# A minibinder against a PARCEL domain protein

The target is a PARCEL domain protein from Mycoplasma leachii, and the sequence used may represent just one domain of it. Its binding site is made mostly of loops, with a short helical stretch, and mixes aromatic side chains, charged groups and accessible backbone.

Target sequence: MFSKTKLFNGDITKWNISNVTSMRQMFQGAKGFKRSLSSWKPIKVTHAKDFRKDAESNIPKENLPKFSEEILKTL

Starting binder, 80 residues: NNHVSARQRRAVRRAAREAYDEALREAKKKGLSEEQAKDVLADRYWEKAKKIPGHQDGAVITFALRQLVRFMNLISKLFQ

Folding the sequences together gives this model.
């Protein structure tokens, strides 16, 4: 019996990103990545330029971390 | 404070490679799909990485997540 893959996309969210200050280029070129990151609330992130550069279709807006409006403008 | 030491980088890379190898072996043994193999990779990697001293540091987490993305991309290439 295979595990459900869609909901297990959340396994990456076990990582505690509350102390991360930069997500610059974190998923740049991640063309094989299809996990939702919407459960991430990056409260200390100040820099996220190119977060999903060259992977925009793999990580659509609804799958992005809950970035502040200020950070979203810089992607 | 935001440094990732050479020792930490080596430990993270080793954990990622080991988790990747385990994921591939399990995928072949059980006939897993591409996405199931990535789930195994992510689970095995977290179990190894959480034991690395300083793994809760933001810089270490950033470095570790970049390694995960690299190996997820490798799995995708193997399944093409």
């Amino acid at each position: 019996m295979f595990s459900k893959t869609k909901l297990f996309n959340g396994d990456i969210t076990k990582w505690n990103i509350s102390n991360v200050t930069s997500m610059r280029q974190m998923f740049q070129g991640a063309k094989g990545f299809k996990r939702s990151l919407s459960s991430w609330k990056p409260i200390k992130v100040t820099h996220a330029k190119d977060f999903r550069k060259d992977a925009e279709s793999n990580i659509p807006k609804e799958n992005l971390p809950k970035f502040s409006e200020e950070i979203l403008k810089t992607l | 404070n935001n440094h990732v030491s050479a020792r930490q980088r080596r430990a993270v890379r080793r954990a990622a490679r080991e988790a990747y190898d385990e994921a591939l072996r399990e995928a072949k043994k059980k006939g897993l799909s591409e996405e199931q193999a990535k789930d195994v990779l992510a689970d095995r990697y977290w179990e190894k990485a959480k034991k690395i001293p300083g793994h809760q540091d933001g810089a270490v987490i950033t470095f570790a997540l970049r390694q995960l993305v690299r190996f997820m991309n490798l799995i995708s290439k193997l399944f093409q």

All structures and binding effects here are computational estimates, and none has been tested by experiment.

The binder meets the target through its helices 2 and 3. Each mutant is made from, and compared with, the best design so far, called the template. Substitutions always refer to the binder.

## Helix 3 and the edges of the site

The first mutant, I61Y, is predicted to be severely damaging. In the template, this helix 3 isoleucine rests against target V20, whereas the mutant cannot be placed reliably on the target. A plausible reading is that tyrosine's long, rigid ring needs more room than this spot offers.

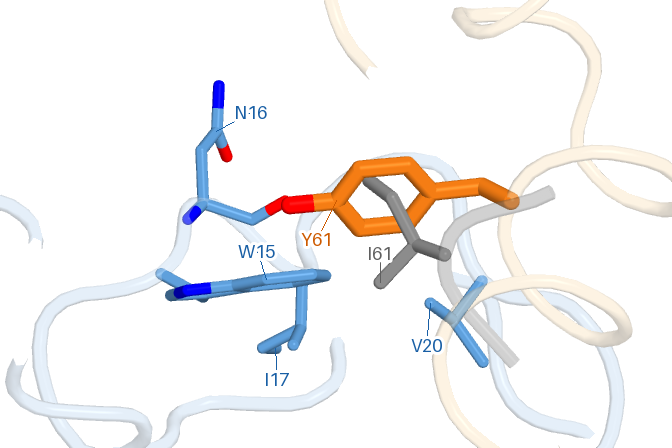
I61Y near target W15, N16, I17 and V20, with the old side chain gray, the new one orange and target residues blue. In every panel, a dashed line is a polar contact in that particular model; the text follows the consensus of the predictions, so the two can differ.

Combining Q36L, I61D and L65Y is also predicted to be severely damaging, again leaving no dependable binding mode. Binder Q36 has no consistent contact to lose, but I61 meets target V20, and L65 sits among target W15, M26 and W40. A charge or a bulky hydroxyl-bearing ring could each disturb these nonpolar contacts, and their effects cannot be separated.

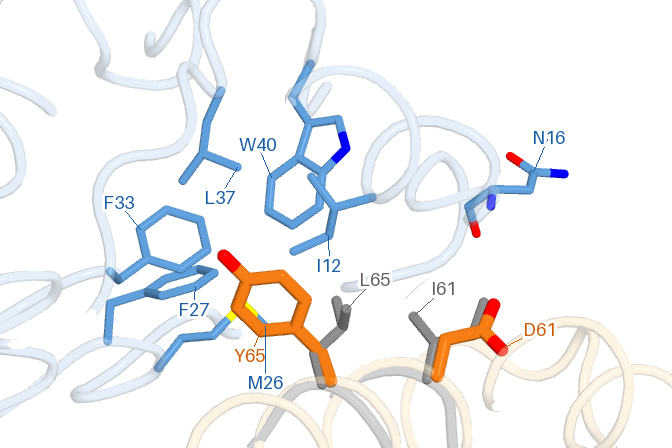
L65Y and I61D, laid onto the template's pose, with target I12, N16, M26, F27 and W40.

For N2Y with E35G and N73Y, the prediction is damaging. Binder loop position 2 only grazes target T21 either way. Glycine removes the salt bridge and backbone hydrogen bond from binder E35, in helix 2, to target R35. In helix 3, N73 hydrogen-bonds to the backbone of target G29 and G32, which tyrosine merely brushes. Either loss of polar anchoring could contribute.

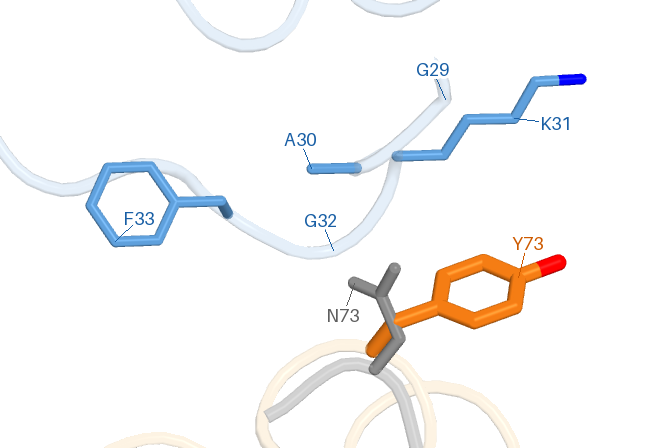
N73Y beside the target loop from G29 to F33.

## Around target W15, R35, V20 and F8

W46R, in helix 2, is predicted to be advantageous. Tryptophan lies against target K14 and W15; arginine keeps the W15 contact, as suits a long side chain whose charged tip can favor an aromatic ring. Elsewhere, binder Q56 gains a backbone hydrogen bond to target N19, while binder N73 loses its hold on target A30 and G32. These mixed changes do not fully explain the gain. W46R enters the template.

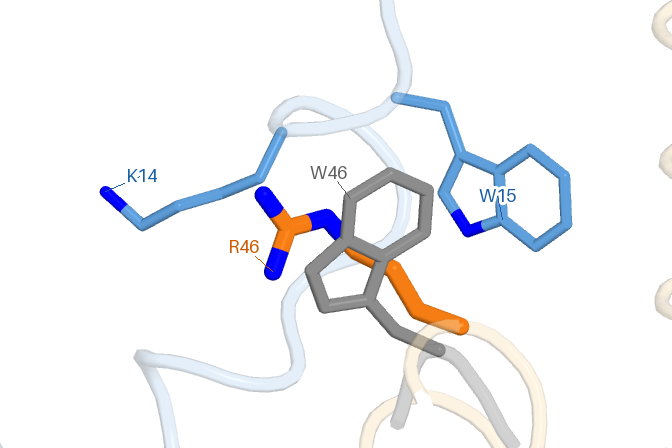
W46R with target K14 and W15.

The pair E35Y and G58F is predicted to be severely damaging. In this template, binder E35 only skims target G32, K34 and R35, and binder G58, in helix 3, skims target N19 and V20. With both rings installed, the model finds no convincing complex. A lightly touching residue may have no spare room around it, though either substitution could be responsible.

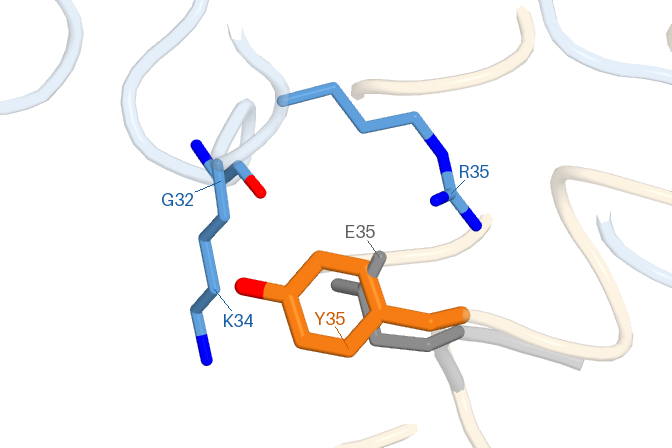
E35Y, laid onto the template's pose, near target G32, K34 and R35.

An advantageous effect is predicted for T62V in helix 3. Threonine hydrogen-bonds to the backbone of target S22 and touches M26. Valine, similar in shape but with a methyl for the hydroxyl, gives up that bond and contacts both target V20 and M26. Binder N73 also regains target A30 and G32 and adds a backbone bond to K31, although binder R66 loses its bond to target R24. Nonpolar packing seems worth more here than the hydroxyl, and V62 is kept.

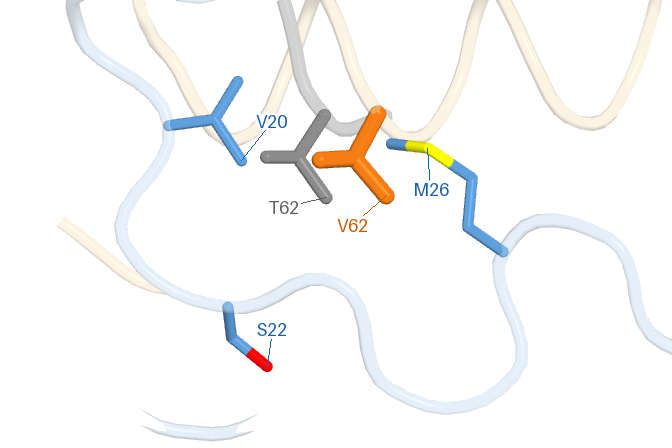
T62V among target V20, S22 and M26.

Together, E26P and D43N are predicted to be advantageous. Binder position 26, in helix 1, stays clear of the target. In helix 2, D43 has no stable contact in the template, while asparagine settles against target F8. Removing a negative charge that lay near target D11 in the starting design may also help, but neither substitution is tested alone. Both are carried forward.

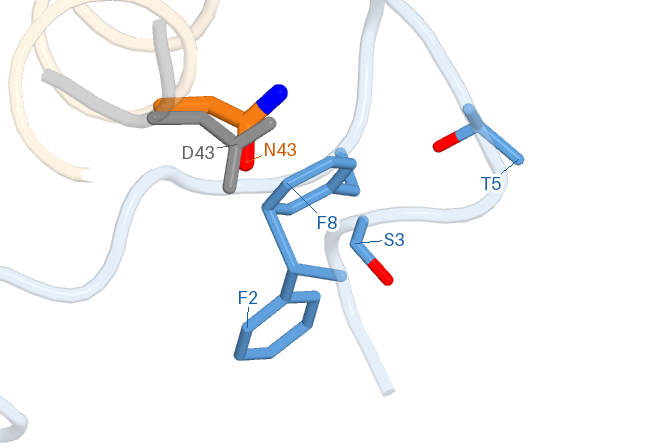
D43N near target F2, S3, T5 and F8.

## The target's G29–G32 loop and the hydrophobic center

N73R is predicted to be severely damaging. Asparagine hydrogen-bonds to the backbone of target G29, K31 and G32; arginine retains only the G29 bond, while lying against G29 and A30. Binder K38, R66 and V69 lose packing too. The compact amide appears to match this loop in a way that a longer hydrogen-bond donor cannot.

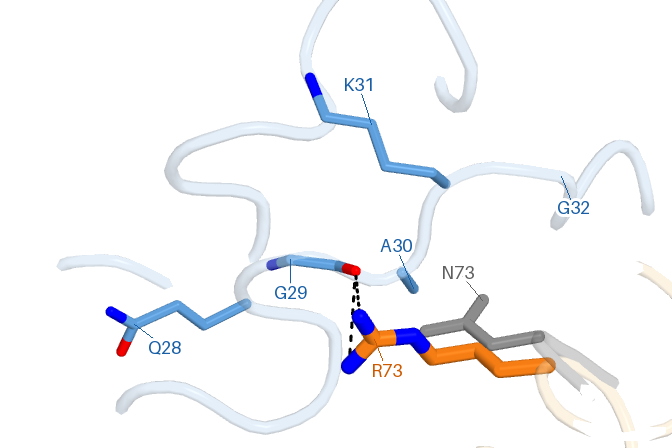
N73R alongside target Q28, G29, A30, K31 and G32.

Placing tryptophan in helix 2, as A42W, is predicted to be damaging. Alanine makes no regular contact, and the new ring reaches target G10, I12 and F33. Some other contacts appear as well, but the salt bridge from binder E35 to target R35, present again in this template, disappears, along with packing by binder K38 and R46. The added bulk may unseat its neighbors.

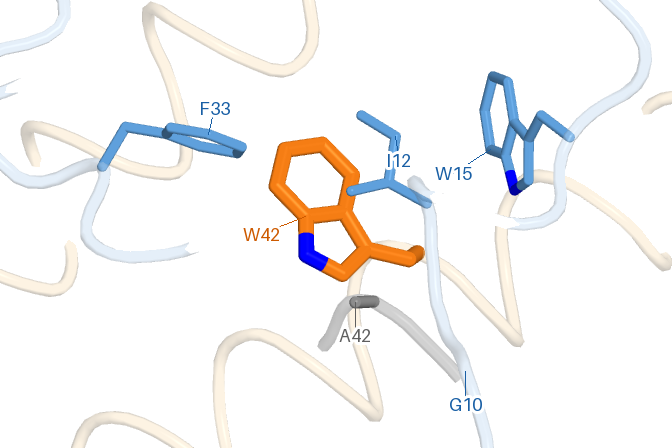
A42W with target G10, I12, W15 and F33.

With K38R and L65W, the predicted result is severely damaging. Arginine preserves the helix 2 lysine's hydrogen bond to the backbone of target G32, but not its packing. Tryptophan keeps leucine's contacts with target I12, W15, M26 and W40 and adds F27 and F33. However, the binder shifts, losing the salt bridges from its E35 and D39 to target R35 and the Q56 bond to target N19. An overfilled center is a likely cause, though K38R may contribute.

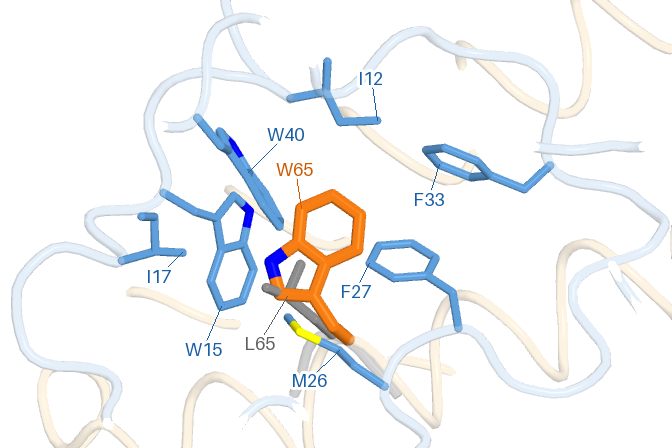
L65W among target I12, W15, M26, F27, F33 and W40.

The mutant carrying D39Q, L65Y and S76T is likewise predicted to be severely damaging, and its position on the target is unresolved. Glutamine cannot reproduce the salt bridge from binder D39, in helix 2, to target R35, while binder S76, in helix 3, has only a faint contact with target G32 at stake. Every mutant with an aromatic ring at 65 has fared badly, suggesting limited space, but each includes other substitutions.

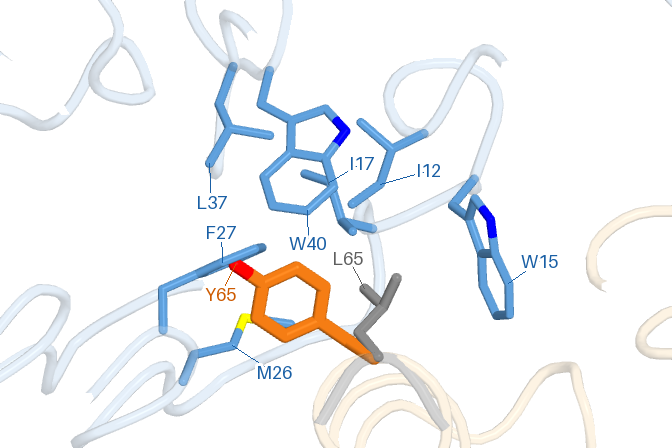
L65Y, laid onto the template's pose, with target I12, W15, M26, F27 and W40.

A shorter polar side chain, N73S, is predicted to be damaging. Serine makes none of asparagine's backbone hydrogen bonds and only just reaches target A30 and G32. Binder K38 and R66 also lose packing. Read alongside N73R, this suggests that the target loop needs a hydrogen-bonding group at the right distance.

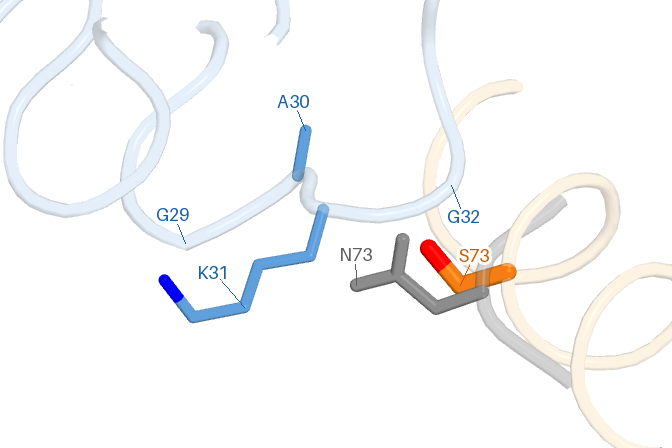
N73S facing target G29, A30, K31 and G32.

## The faces of helices 2 and 3

A64I, in helix 3, is predicted to be damaging. Both residues touch target W15, but with isoleucine present, binder Y45 loses that same tryptophan and binder N73 loses target A30. The branched side chain probably crowds a surface that several binder residues share.

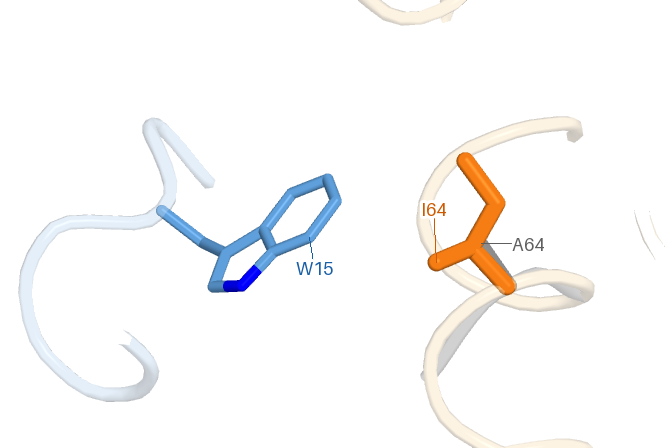
A64I next to target W15.

The reversal V62T is predicted to be damaging. Threonine restores its hydrogen bond to the backbone of target S22, and binder R66 recovers its bond to target R24. In exchange, position 62 loses target V20, binder N73 loses its bond to target K31, and binder K38 and R66 lose packing. The comparison thus favors valine in both directions, even though only threonine's side chain can hydrogen-bond.

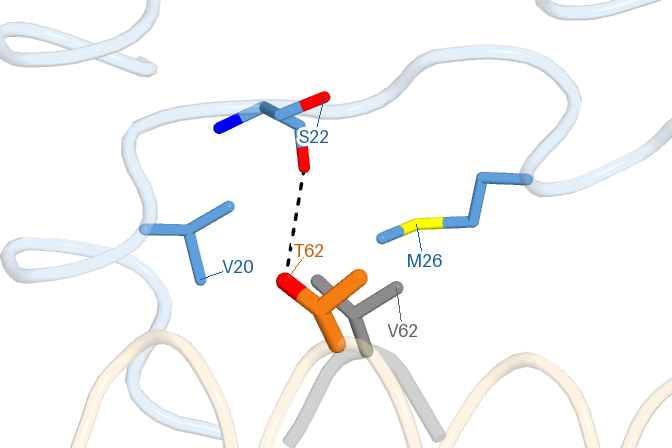
V62T with target V20, S22 and M26.

For D39P, a damaging effect is predicted. Aspartate lies against target F8 and N9 and pairs with R35, while proline has only a glancing contact with R35. Binder M72 also leaves target F33. Beyond removing the charge, proline lacks the backbone NH that a helix normally uses, so it may distort helix 2.

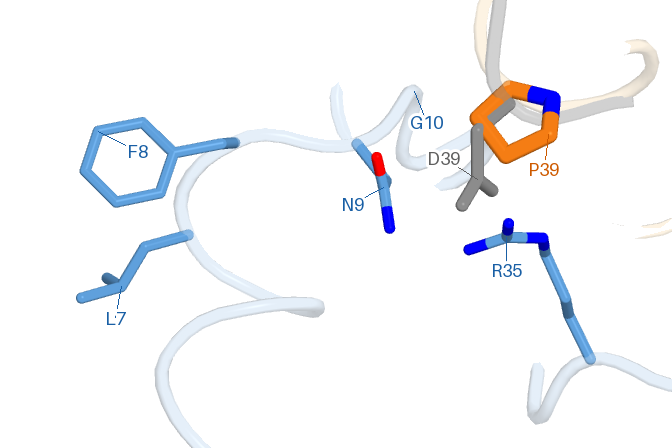
D39P near target L7, F8, N9, G10 and R35.

L32A, in a binder loop, is predicted to be tolerated, with essentially no change. Neither side chain engages the target consistently, which probably explains the indifference. Binder M72 loses contact with target F33 at no evident cost. With nothing gained, the template keeps leucine.

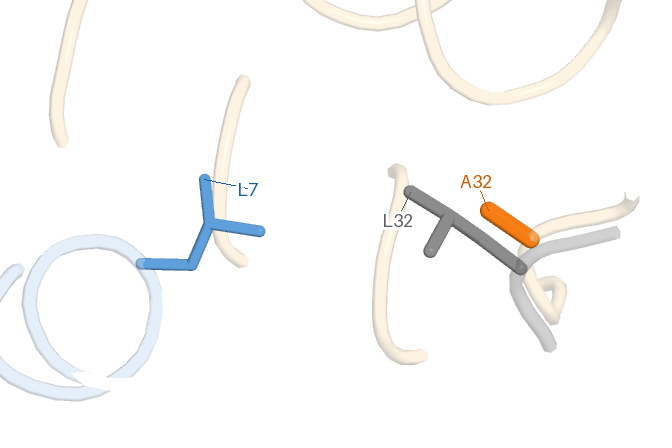
L32A near target L7.

## Around target F33, D11 and W15

M72Q, in helix 3, is predicted to be severely damaging. Methionine rests on target F33, which glutamine scarcely reaches. The binder also loses the E35 salt bridge to target R35 and the R66 contact with target M26. Since L32A sheds the F33 contact harmlessly, that loss alone is an insufficient explanation; a polar amide may be costly in these nonpolar surroundings.

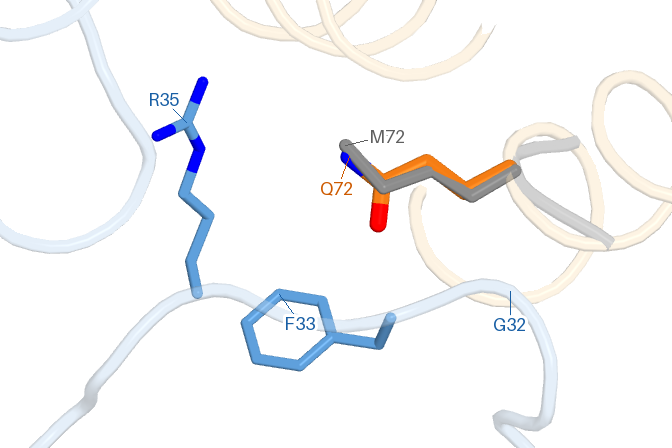
M72Q beside target G32, F33 and R35.

The combination of L41F, N43K and I61T is predicted to be advantageous. Binder position 41, in helix 2, has no lasting target contact before or after. At 43, asparagine's contact with target F8 gives way to lysine lying against target D11, a plausible charge match. Threonine, small and branched, preserves isoleucine's contact with target V20. Binder L68 takes over target F33 from M72, and binder N73 loses target A30. The credit cannot be divided, and all three substitutions join the template.

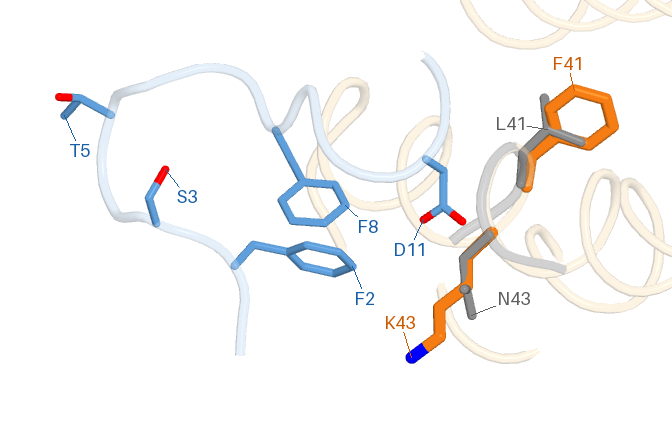
N43K and L41F, with target F2, S3, T5, F8 and D11.

Pairing Y45S with S76N is predicted to be damaging. The helix 2 tyrosine lies against target W15, which serine hardly meets. Asparagine at 76 makes firmer contact with target G32, and binder N73 regains target A30, but binder L68 loses target F33. Lost hydrophobic packing plausibly outweighs the gains at the loop, although neither substitution is isolated.

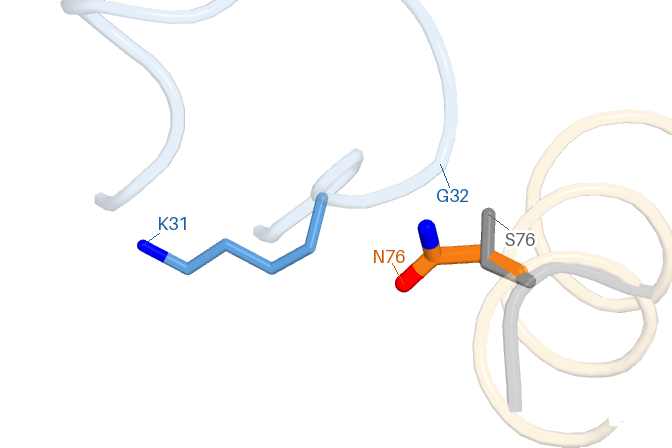
S76N near target K31 and G32.

## What this target wants from a binder

The best design is the template produced by L41F, N43K and I61T. Relative to the start it carries E26P, L41F, D43K, W46R, I61T and T62V. It is predicted to be far better than the starting binder, and its interface is modeled with confidence.

Final binder: NNHVSARQRRAVRRAAREAYDEALRPAKKKGLSEEQAKDVFAKRYREKAKKIPGHQDGAVTVFALRQLVRFMNLISKLFQ

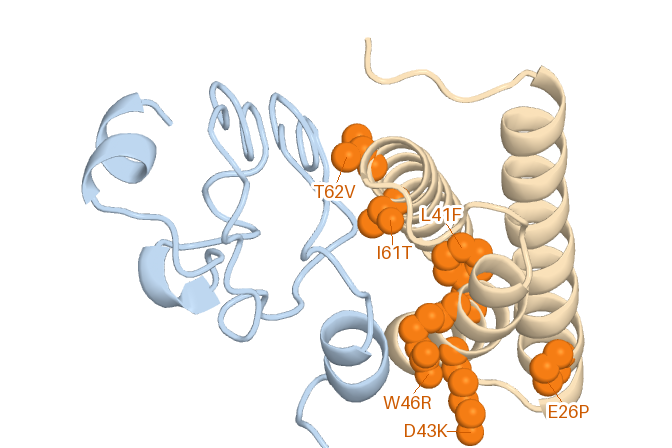
The final complex, with the target pale blue, the binder pale orange and side chains that differ from the start as orange spheres.

The predictions favor a closely fitted hydrophobic center. Binder L65 meets target W15, M26 and W40, while binder Y45, R46, A49 and a small A64 also surround W15. Target V20 suits compact, branched residues at binder positions 61 and 62, with valine preferred over threonine at 62. Binder L68 and V69 cover target F33, F27 and A30, and methionine is favored over glutamine at 72.

Around this center, the predictions favor precise polar partners. Binder N73 bonds to the backbone of target G29, K31 and G32, and no replacement tried matches it. Binder K38, Q56 and R66 add hydrogen bonds at target G32, N19 and R24, respectively. Acidic binder residues at 35 and 39 pair with target R35. Basic ones at 43 and 46 face target D11, with R46 forming a salt bridge in the final model despite the nearby positive charge of target K14.

The predictions argue against extra bulk at binder positions 42, 61 and 64, against proline at 39 and, less directly, against aromatic rings at 65. At this site, added contacts appear worthwhile only when the surrounding interface stays well seated.